# Minibinder variants against ribonuclease VapC

The binder covered a mostly helical surface of ribonuclease VapC from Bacteria candidate phyla, where a patch of phenylalanine and aliphatic side chains lay among charged and polar residues.

Target sequence: MENKILADTSVLIDLQRAKKETVKKFKYNKDSICISRITACEFIYGSRNKKEKKLNKEFIEFLLILEITAEVSELAYILLDKYSLKFNLGIADSLIASTALYNGLKLWTLNKKHFERIKELDLF

Starting design, a 76-residue minibinder: NKEIEDKKEVVRLVKQQIGAFIRRLARLLGLSDGGDPEINRQIALTRRAIIAETKTYRLIKYRLEQDIAEYRRRNQ

Folding the sequences together gives this model.
């Protein structure tokens, strides 16, 4: 788990769209990138056809996928209890944040505003 | 369309990088007698890099092909 960076769904979509800065950043960090199971679910769900689904599956298969364990699930509940009313933290974002926090990872997201108020969460 | 042209350039650069890694792998294999741990480590890393870049290439190339097809339909 050392030196791993948790990329969220926004990063994978931006990468798929061949956004230059995201492709470059991914390239420089490729051996350190992992994703949460919820991100894997969202990426597959967003597939537009069978061919794209196959390519999406092949891409995330290469990445380390961190599971939603009992501990991650409970931490997501604690984050929602603490933050859902303060800054409207959503369910998916709570699972992503809890995955990063539980595993001691920096979070790479294009939606920093969603996460920046969560204490102890490091953004990449 | 500028956005499509920017994506074409990114796709080209990723493909070019795959070629560079393949050439690097060939050089490392030419140096290897099978017993050097550092050479063996570099071979393994280079093979992983080729796999990663190839998966990225396939992902972005397909999306670009679909974007081009959609652009042409909208601008008939």
């Amino acid at each position: 788990m050392e030196n791993k960076i948790l990329a969220d769904t926004s990063v994978l979509i931006d990468l798929q769209r061949a956004k230059k800065e995201t492709v470059k950043k991914f390239k420089y960090n490729k051996d350190s990138i992992c994703i949460s199971r919820i991100t894997a679910c969202e990426f597959i769900y967003g597939s537009r056809n069978k061919k794209e689904k196959k390519l999406n599956k092949e891409f995330i298969e290469f990445l380390l996928i961190l599971e939603i364990t009992a501990e991650v699930s409970e931490l997501a509940y604690i984050l929602l209890d603490k933050y859902s009313l303060k800054f409207n933290l959503g369910i998916a974002d709570s699972l992503i944040a809890s995955t990063a926090l539980y595993n001691g990872l920096k979070l790479w997201t294009l939606n920093k505003k969603h996460f920046e108020r969560i204490k102890e969460l490091d953004l990449f | 369309n500028k956005e499509i042209e920017d994506k074409k350039e990114v796709v080209r650069l990723v493909k070019q990088q795959i070629g560079a890694f393949i050439r690097r792998l060939a050089r490392l294999l030419g140096l290897s007698d099978g017993g050097d741990p550092e050479i063996n480590r570099q071979i393994a890393l280079t093979r992983r890099a080729i796999i990663a870049e190839t998966k990225t290439y396939r992902l972005i190339k397909y999306r670009l092909e679909q974007d081009i097809a959609e652009y042409r339909r909208r601008n008939q």

The binder's second helix made most of the contacts, running from target Asp31 and Phe62 past Phe59 to Gln16 and Glu52. Its first helix lay against target Ala18, Lys20, Val23 and Lys27. None of these binders was made or assayed, and all structures and outcomes were computed. Each candidate was built on the running best, initially the starting design, and compared with it.

Candidate 1. R63K replaced binder Arg63, which hydrogen-bonded to target Gln16, formed a salt bridge with Glu52 and lay near the like charges of Arg17 and Arg48. The candidate ranked far worse. It could not be placed reliably on the target. Lysine kept the charge, so the reach and hydrogen-bonding geometry of arginine probably mattered.

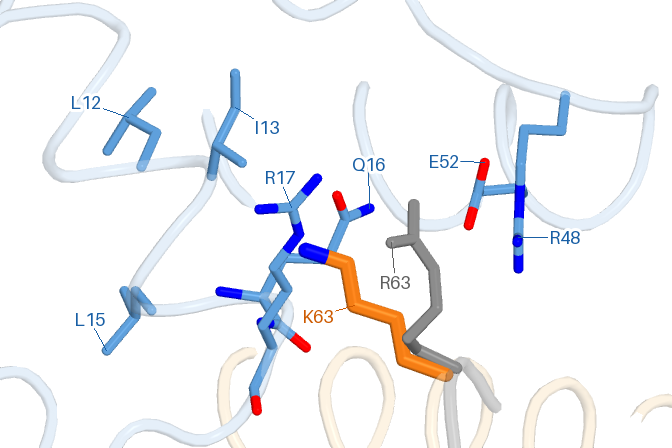
R63K overlaid on the earlier pose, with the old side chain gray, the new one orange, and target residues including Gln16, Arg17, Arg48 and Glu52 blue. The close-ups each come from a single predicted structure, whose polar contacts are dashed; the text counts only contacts that most of the models share.

Candidate 2. T56H put histidine in place of binder Thr56, which only grazed target Phe26 and Phe59. The replacement was predicted to be severely damaging. The model gave no dependable binding arrangement, leaving no contacts to explain the loss.

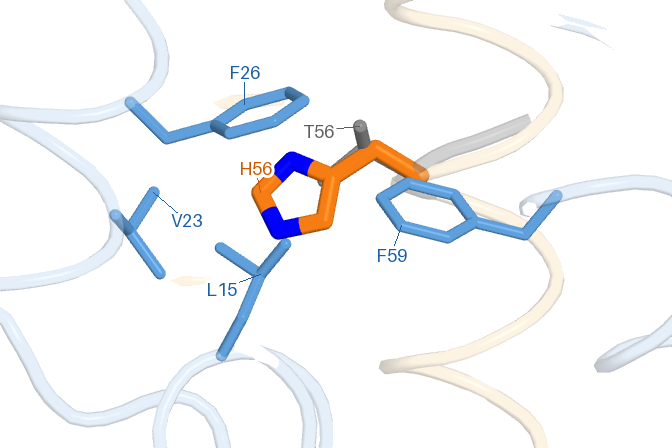
T56H overlaid on the earlier pose, beside target Leu15, Val23, Phe26 and Phe59.

Candidate 3. Y62N shortened binder Tyr62, which hydrogen-bonded to target Asn49 and rested against Lys51, Glu52 and Leu55. This design was far inferior by the score, and its position on the target was uncertain. Asparagine was probably too small to cover the surface beneath the ring.

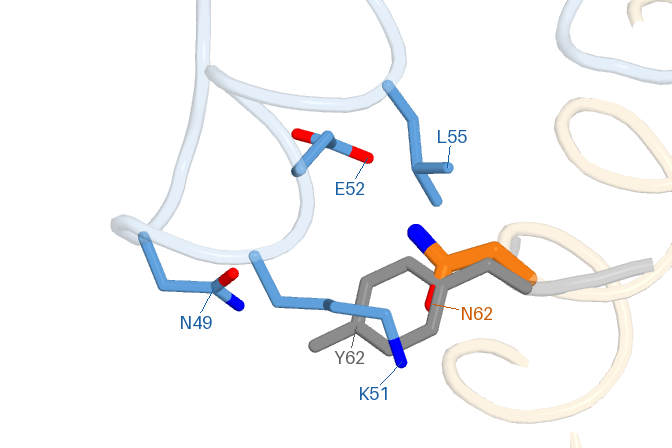
Y62N overlaid on the earlier pose, beside target Asn49, Lys51, Glu52 and Leu55.

Candidate 4. K55L replaced binder Lys55, which lay on target Phe59 and Phe62 and hydrogen-bonded to the backbone of Glu58. It ranked better and became the running best. Leucine gave up the hydrogen bond and packed against target Glu58 and Phe62. A less flexible, nonpolar side chain may have suited this edge of the aromatic patch better than lysine did.

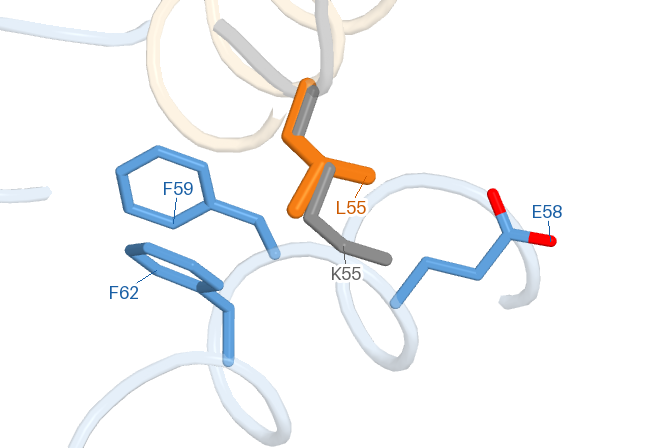
K55L with target Glu58, Phe59 and Phe62.

Candidate 5. R58M changed binder Arg58, then in marginal contact with target Leu55 and Glu58. The replacement was predicted to be damaging. Methionine settled against target Leu55, but that may not have repaid the loss of a loose electrostatic attraction to Glu58.

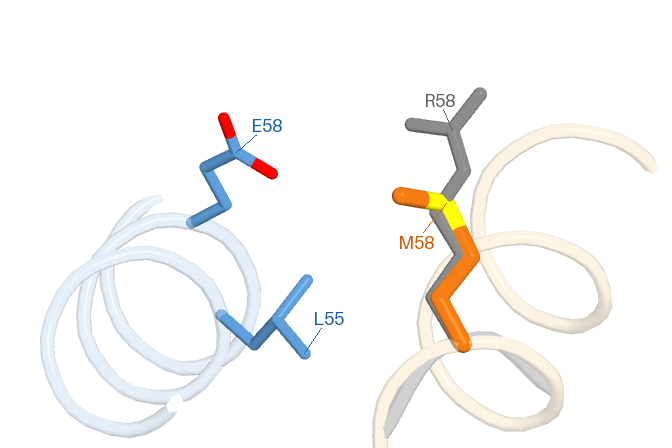
R58M with target Leu55 and Glu58.

Candidate 6. T56F returned to binder Thr56 and its faint contact with target Phe26 and Phe59. The result was superior by the score and was carried forward. The new ring packed against target Leu15, Val23 and Phe59. Filling this hydrophobic hollow apparently outweighed losses elsewhere, as binder Gln17 parted from target Lys27 and binder Arg48 lost its salt bridge to target Asp31.

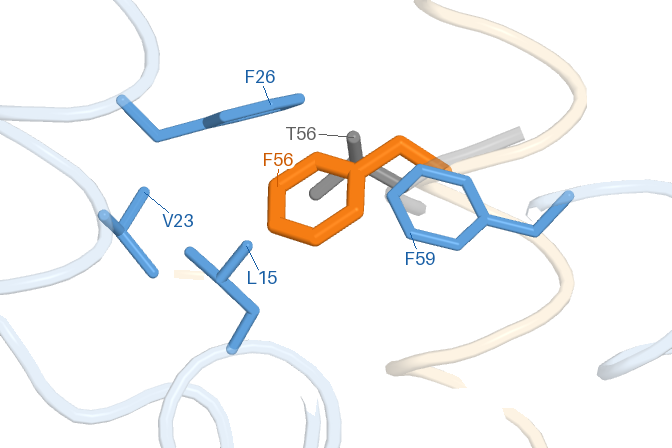
T56F with target Leu15, Val23, Phe26 and Phe59.

Candidate 7. A52L enlarged binder Ala52, which touched only target Phe62. It was predicted to be advantageous and joined the running best. Leucine also reached target Phe26, Lys30 and Phe59, probably burying more of the aromatic patch. Binder Phe21 gained contact with target Lys30, while binder Arg48 hydrogen-bonded to that lysine's backbone and paired again with target Asp31.

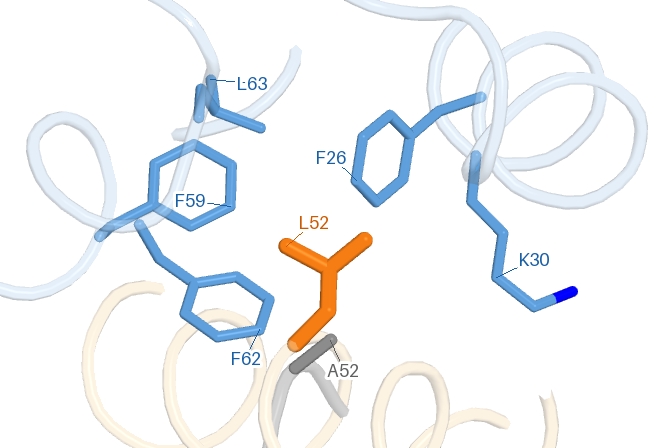
A52L with target Phe26, Lys30, Phe59 and Phe62.

Candidate 8. E53F and L59M were made together. Binder Glu53 had touched target Lys30, and binder Leu59 had touched target Gln16, Leu55, Asn56 and Phe59. The pair ranked better, and both were kept. Binder Phe53 lay against target Phe26, Lys27 and Lys30, binder Met59 exchanged target Leu55 for Phe43, and binder Ile60 lost contact with target Ala18. Added nonpolar packing was a plausible cause, but neither replacement could be credited alone.

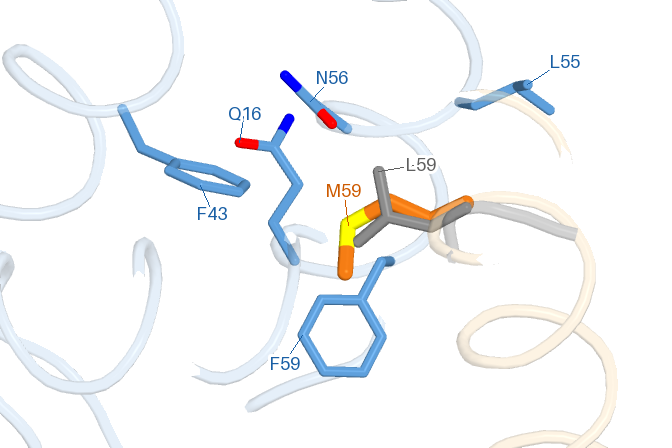
L59M with target Gln16, Phe43, Leu55, Asn56 and Phe59.

Candidate 9. F56M removed the ring of binder Phe56, which sat among target Leu15, Val23, Phe26 and Phe59. It was predicted to be tolerated, with no gain, and the running best stood. Methionine retained only the two phenylalanine contacts, suggesting that a ring was not essential here.

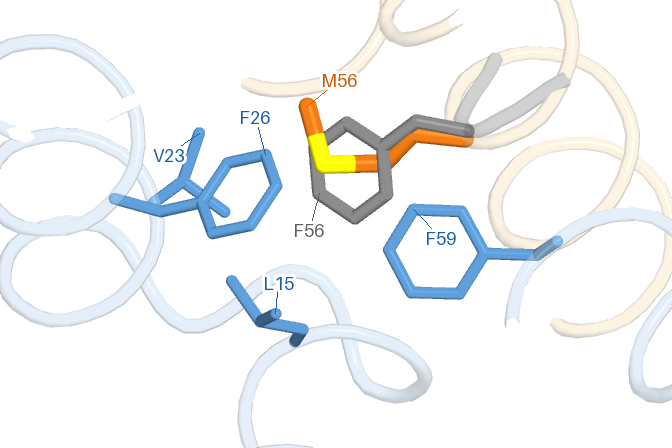
F56M with target Leu15, Val23, Phe26 and Phe59.

Candidate 10. R48M replaced binder Arg48, which bonded to the backbone of target Lys30, paired with Asp31 and leaned on Phe62. The candidate ranked about the same and was not adopted. Methionine kept only the contact with target Phe62, so the polar links probably contributed little, as is common where water competes for them.

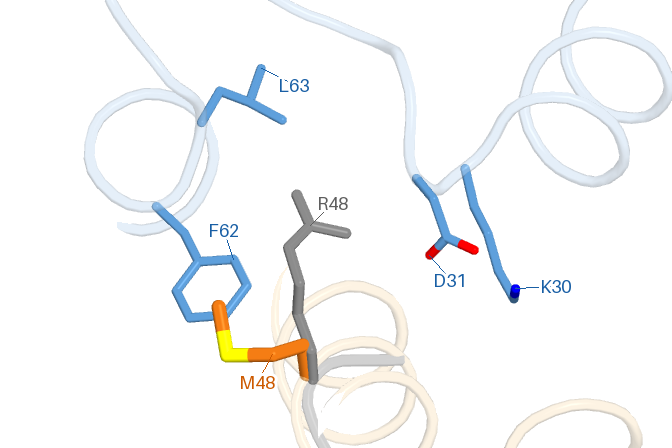
R48M with target Lys30, Asp31 and Phe62.

Candidate 11. F21Y added a hydroxyl to binder Phe21, which rested on target Lys30. The two designs were comparable by the score, and phenylalanine stayed. Tyrosine made the same contact, and its hydroxyl apparently found no partner on the target.

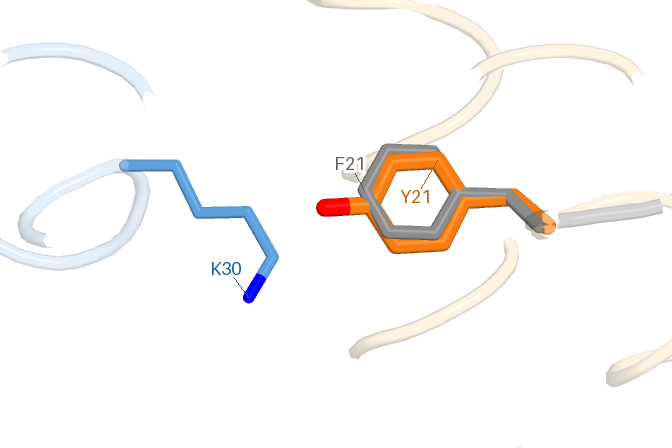
F21Y with target Lys30.

Candidate 12. L52W put tryptophan in place of binder Leu52, which contacted target Phe26, Lys30, Phe59 and Phe62. It ranked worse. The indole reached target Ile33 and Leu63 but lost Phe59, and binder Arg48 lost its polar links. Since those links had seemed dispensable in candidate 10, an awkward fit of the large ring was the likelier cause.

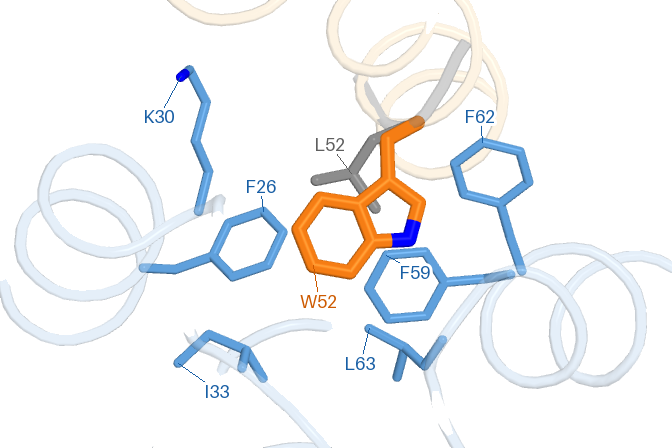
L52W with target Phe26, Lys30, Ile33, Phe59, Phe62 and Leu63.

Candidate 13. Q17D and F56H were combined. In the running best, binder Gln17 was again hydrogen-bonded to target Lys27, and binder Phe56 touched target Leu15, Val23, Phe26 and Phe59. The pair ranked about level and was not carried forward. Binder Asp17 formed a salt bridge with target Lys27, while binder His56 hydrogen-bonded to the backbone of target Leu15 and kept all of phenylalanine's partners except Phe26. Histidine thus fared very differently than in candidate 2. The new salt bridge or the replacements adopted in between may have supported it, but these effects were not separated.

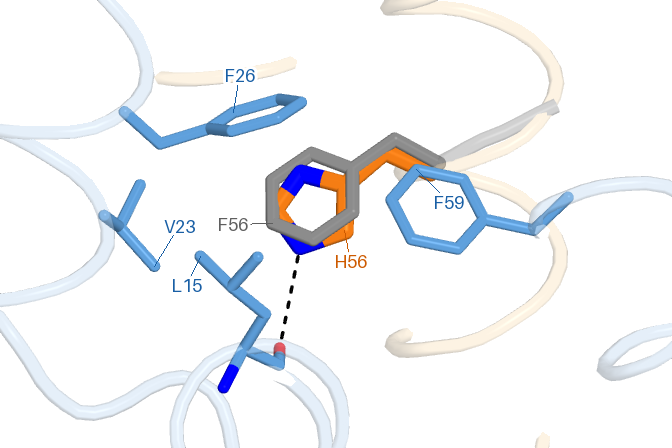
F56H with target Leu15, Val23, Phe26 and Phe59.

Candidate 14. K7Q neutralized binder Lys7, which lay against target Arg17 and Ala18. The replacement was predicted to be tolerated but was not retained. Glutamine only brushed those residues, and binder Ile60 regained target Ala18. The lysine's contacts were probably minor or easily offset.

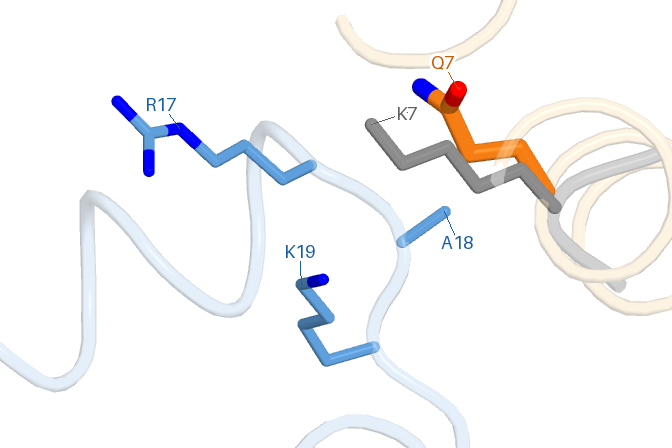
K7Q with target Arg17, Ala18 and Lys19.

Candidate 15. Y62W enlarged binder Tyr62, still hydrogen-bonded to target Asn49 and lying across Lys51, Glu52 and Leu55. It was about equal by the score, so tyrosine remained. Tryptophan lost the hydrogen bond but preserved the packing. Taken with candidate 3, this suggested that a broad ring mattered more than the hydroxyl.

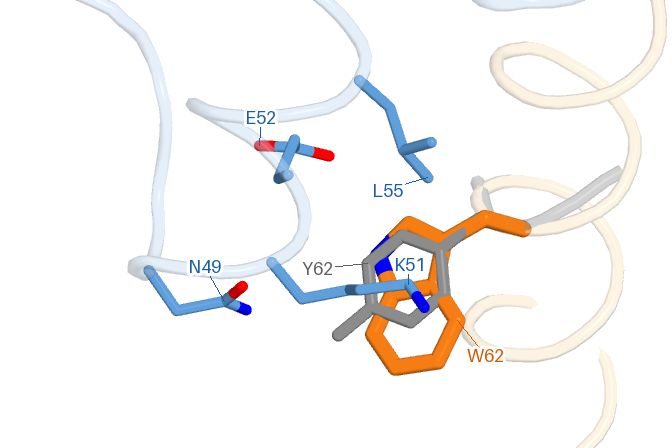
Y62W with target Asn49, Lys51, Glu52 and Leu55.

Candidate 16. L55R restored a positive charge in place of binder Leu55, then touching target Glu58, Phe59 and Phe62. The ranking hardly moved, and leucine was kept. Arginine packed against target Glu58 and Phe62 and hydrogen-bonded to the Glu58 backbone. Charge removal alone was therefore unlikely to explain candidate 4. Packing against target Glu58, shared by leucine and arginine but not lysine, fitted both results.

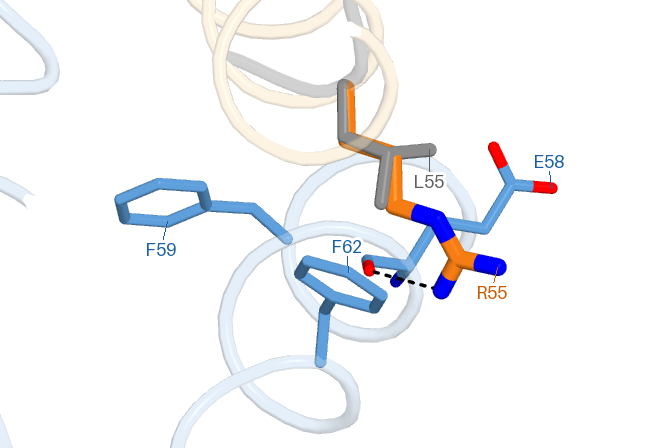
L55R with target Glu58, Phe59 and Phe62.

Candidate 17. L52F substituted phenylalanine for binder Leu52 amid target Phe26, Lys30, Phe59 and Phe62. The candidate was inferior by the score. The ring kept those partners and added target Leu63, but binder Arg48 shifted its polar contacts from target Lys30 and Asp31 to the Phe62 backbone, and binder Ala49 lost target Lys30. As with tryptophan, extra bulk may have disturbed the surrounding fit.

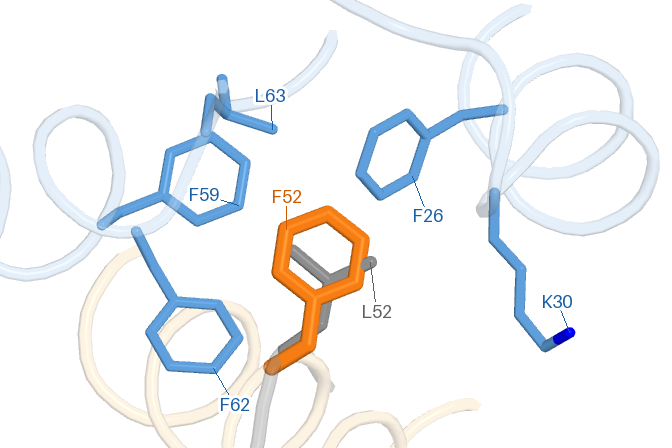
L52F with target Phe26, Lys30, Phe59, Phe62 and Leu63.

The best design overall was candidate 8, carrying A52L, E53F, K55L, T56F and L59M. It ranked far better than the start, and its interface was predicted with confidence.

Final sequence: NKEIEDKKEVVRLVKQQIGAFIRRLARLLGLSDGGDPEINRQIALTRRAIILFTLFYRMIKYRLEQDIAEYRRRNQ

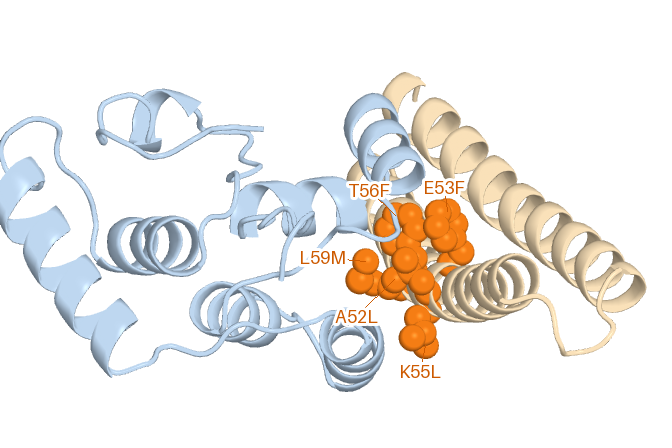
The final complex, with the target pale blue, the binder pale orange and side chains that differ from the start as orange spheres.

The predictions favored a binder whose second helix laid nonpolar side chains over target Phe26, Phe59 and Phe62. Binder position 52 did best with leucine, while position 55 accepted leucine or arginine. Position 56 suited phenylalanine or methionine, and histidine held up only in a later design alongside Asp17. Binder Phe53 and Met59 were favored as a pair. Toward the polar end of the site, the predictions favored arginine at binder positions 58 and 63 and a large aromatic residue at 62. Binder positions 7, 21 and 48 were indifferent to the single alternative tried at each. The choices to avoid, on these predictions, were lysine at binder position 63, asparagine at 62, methionine at 58, bulky rings at 52, and histidine at 56 in an otherwise unchanged starting design.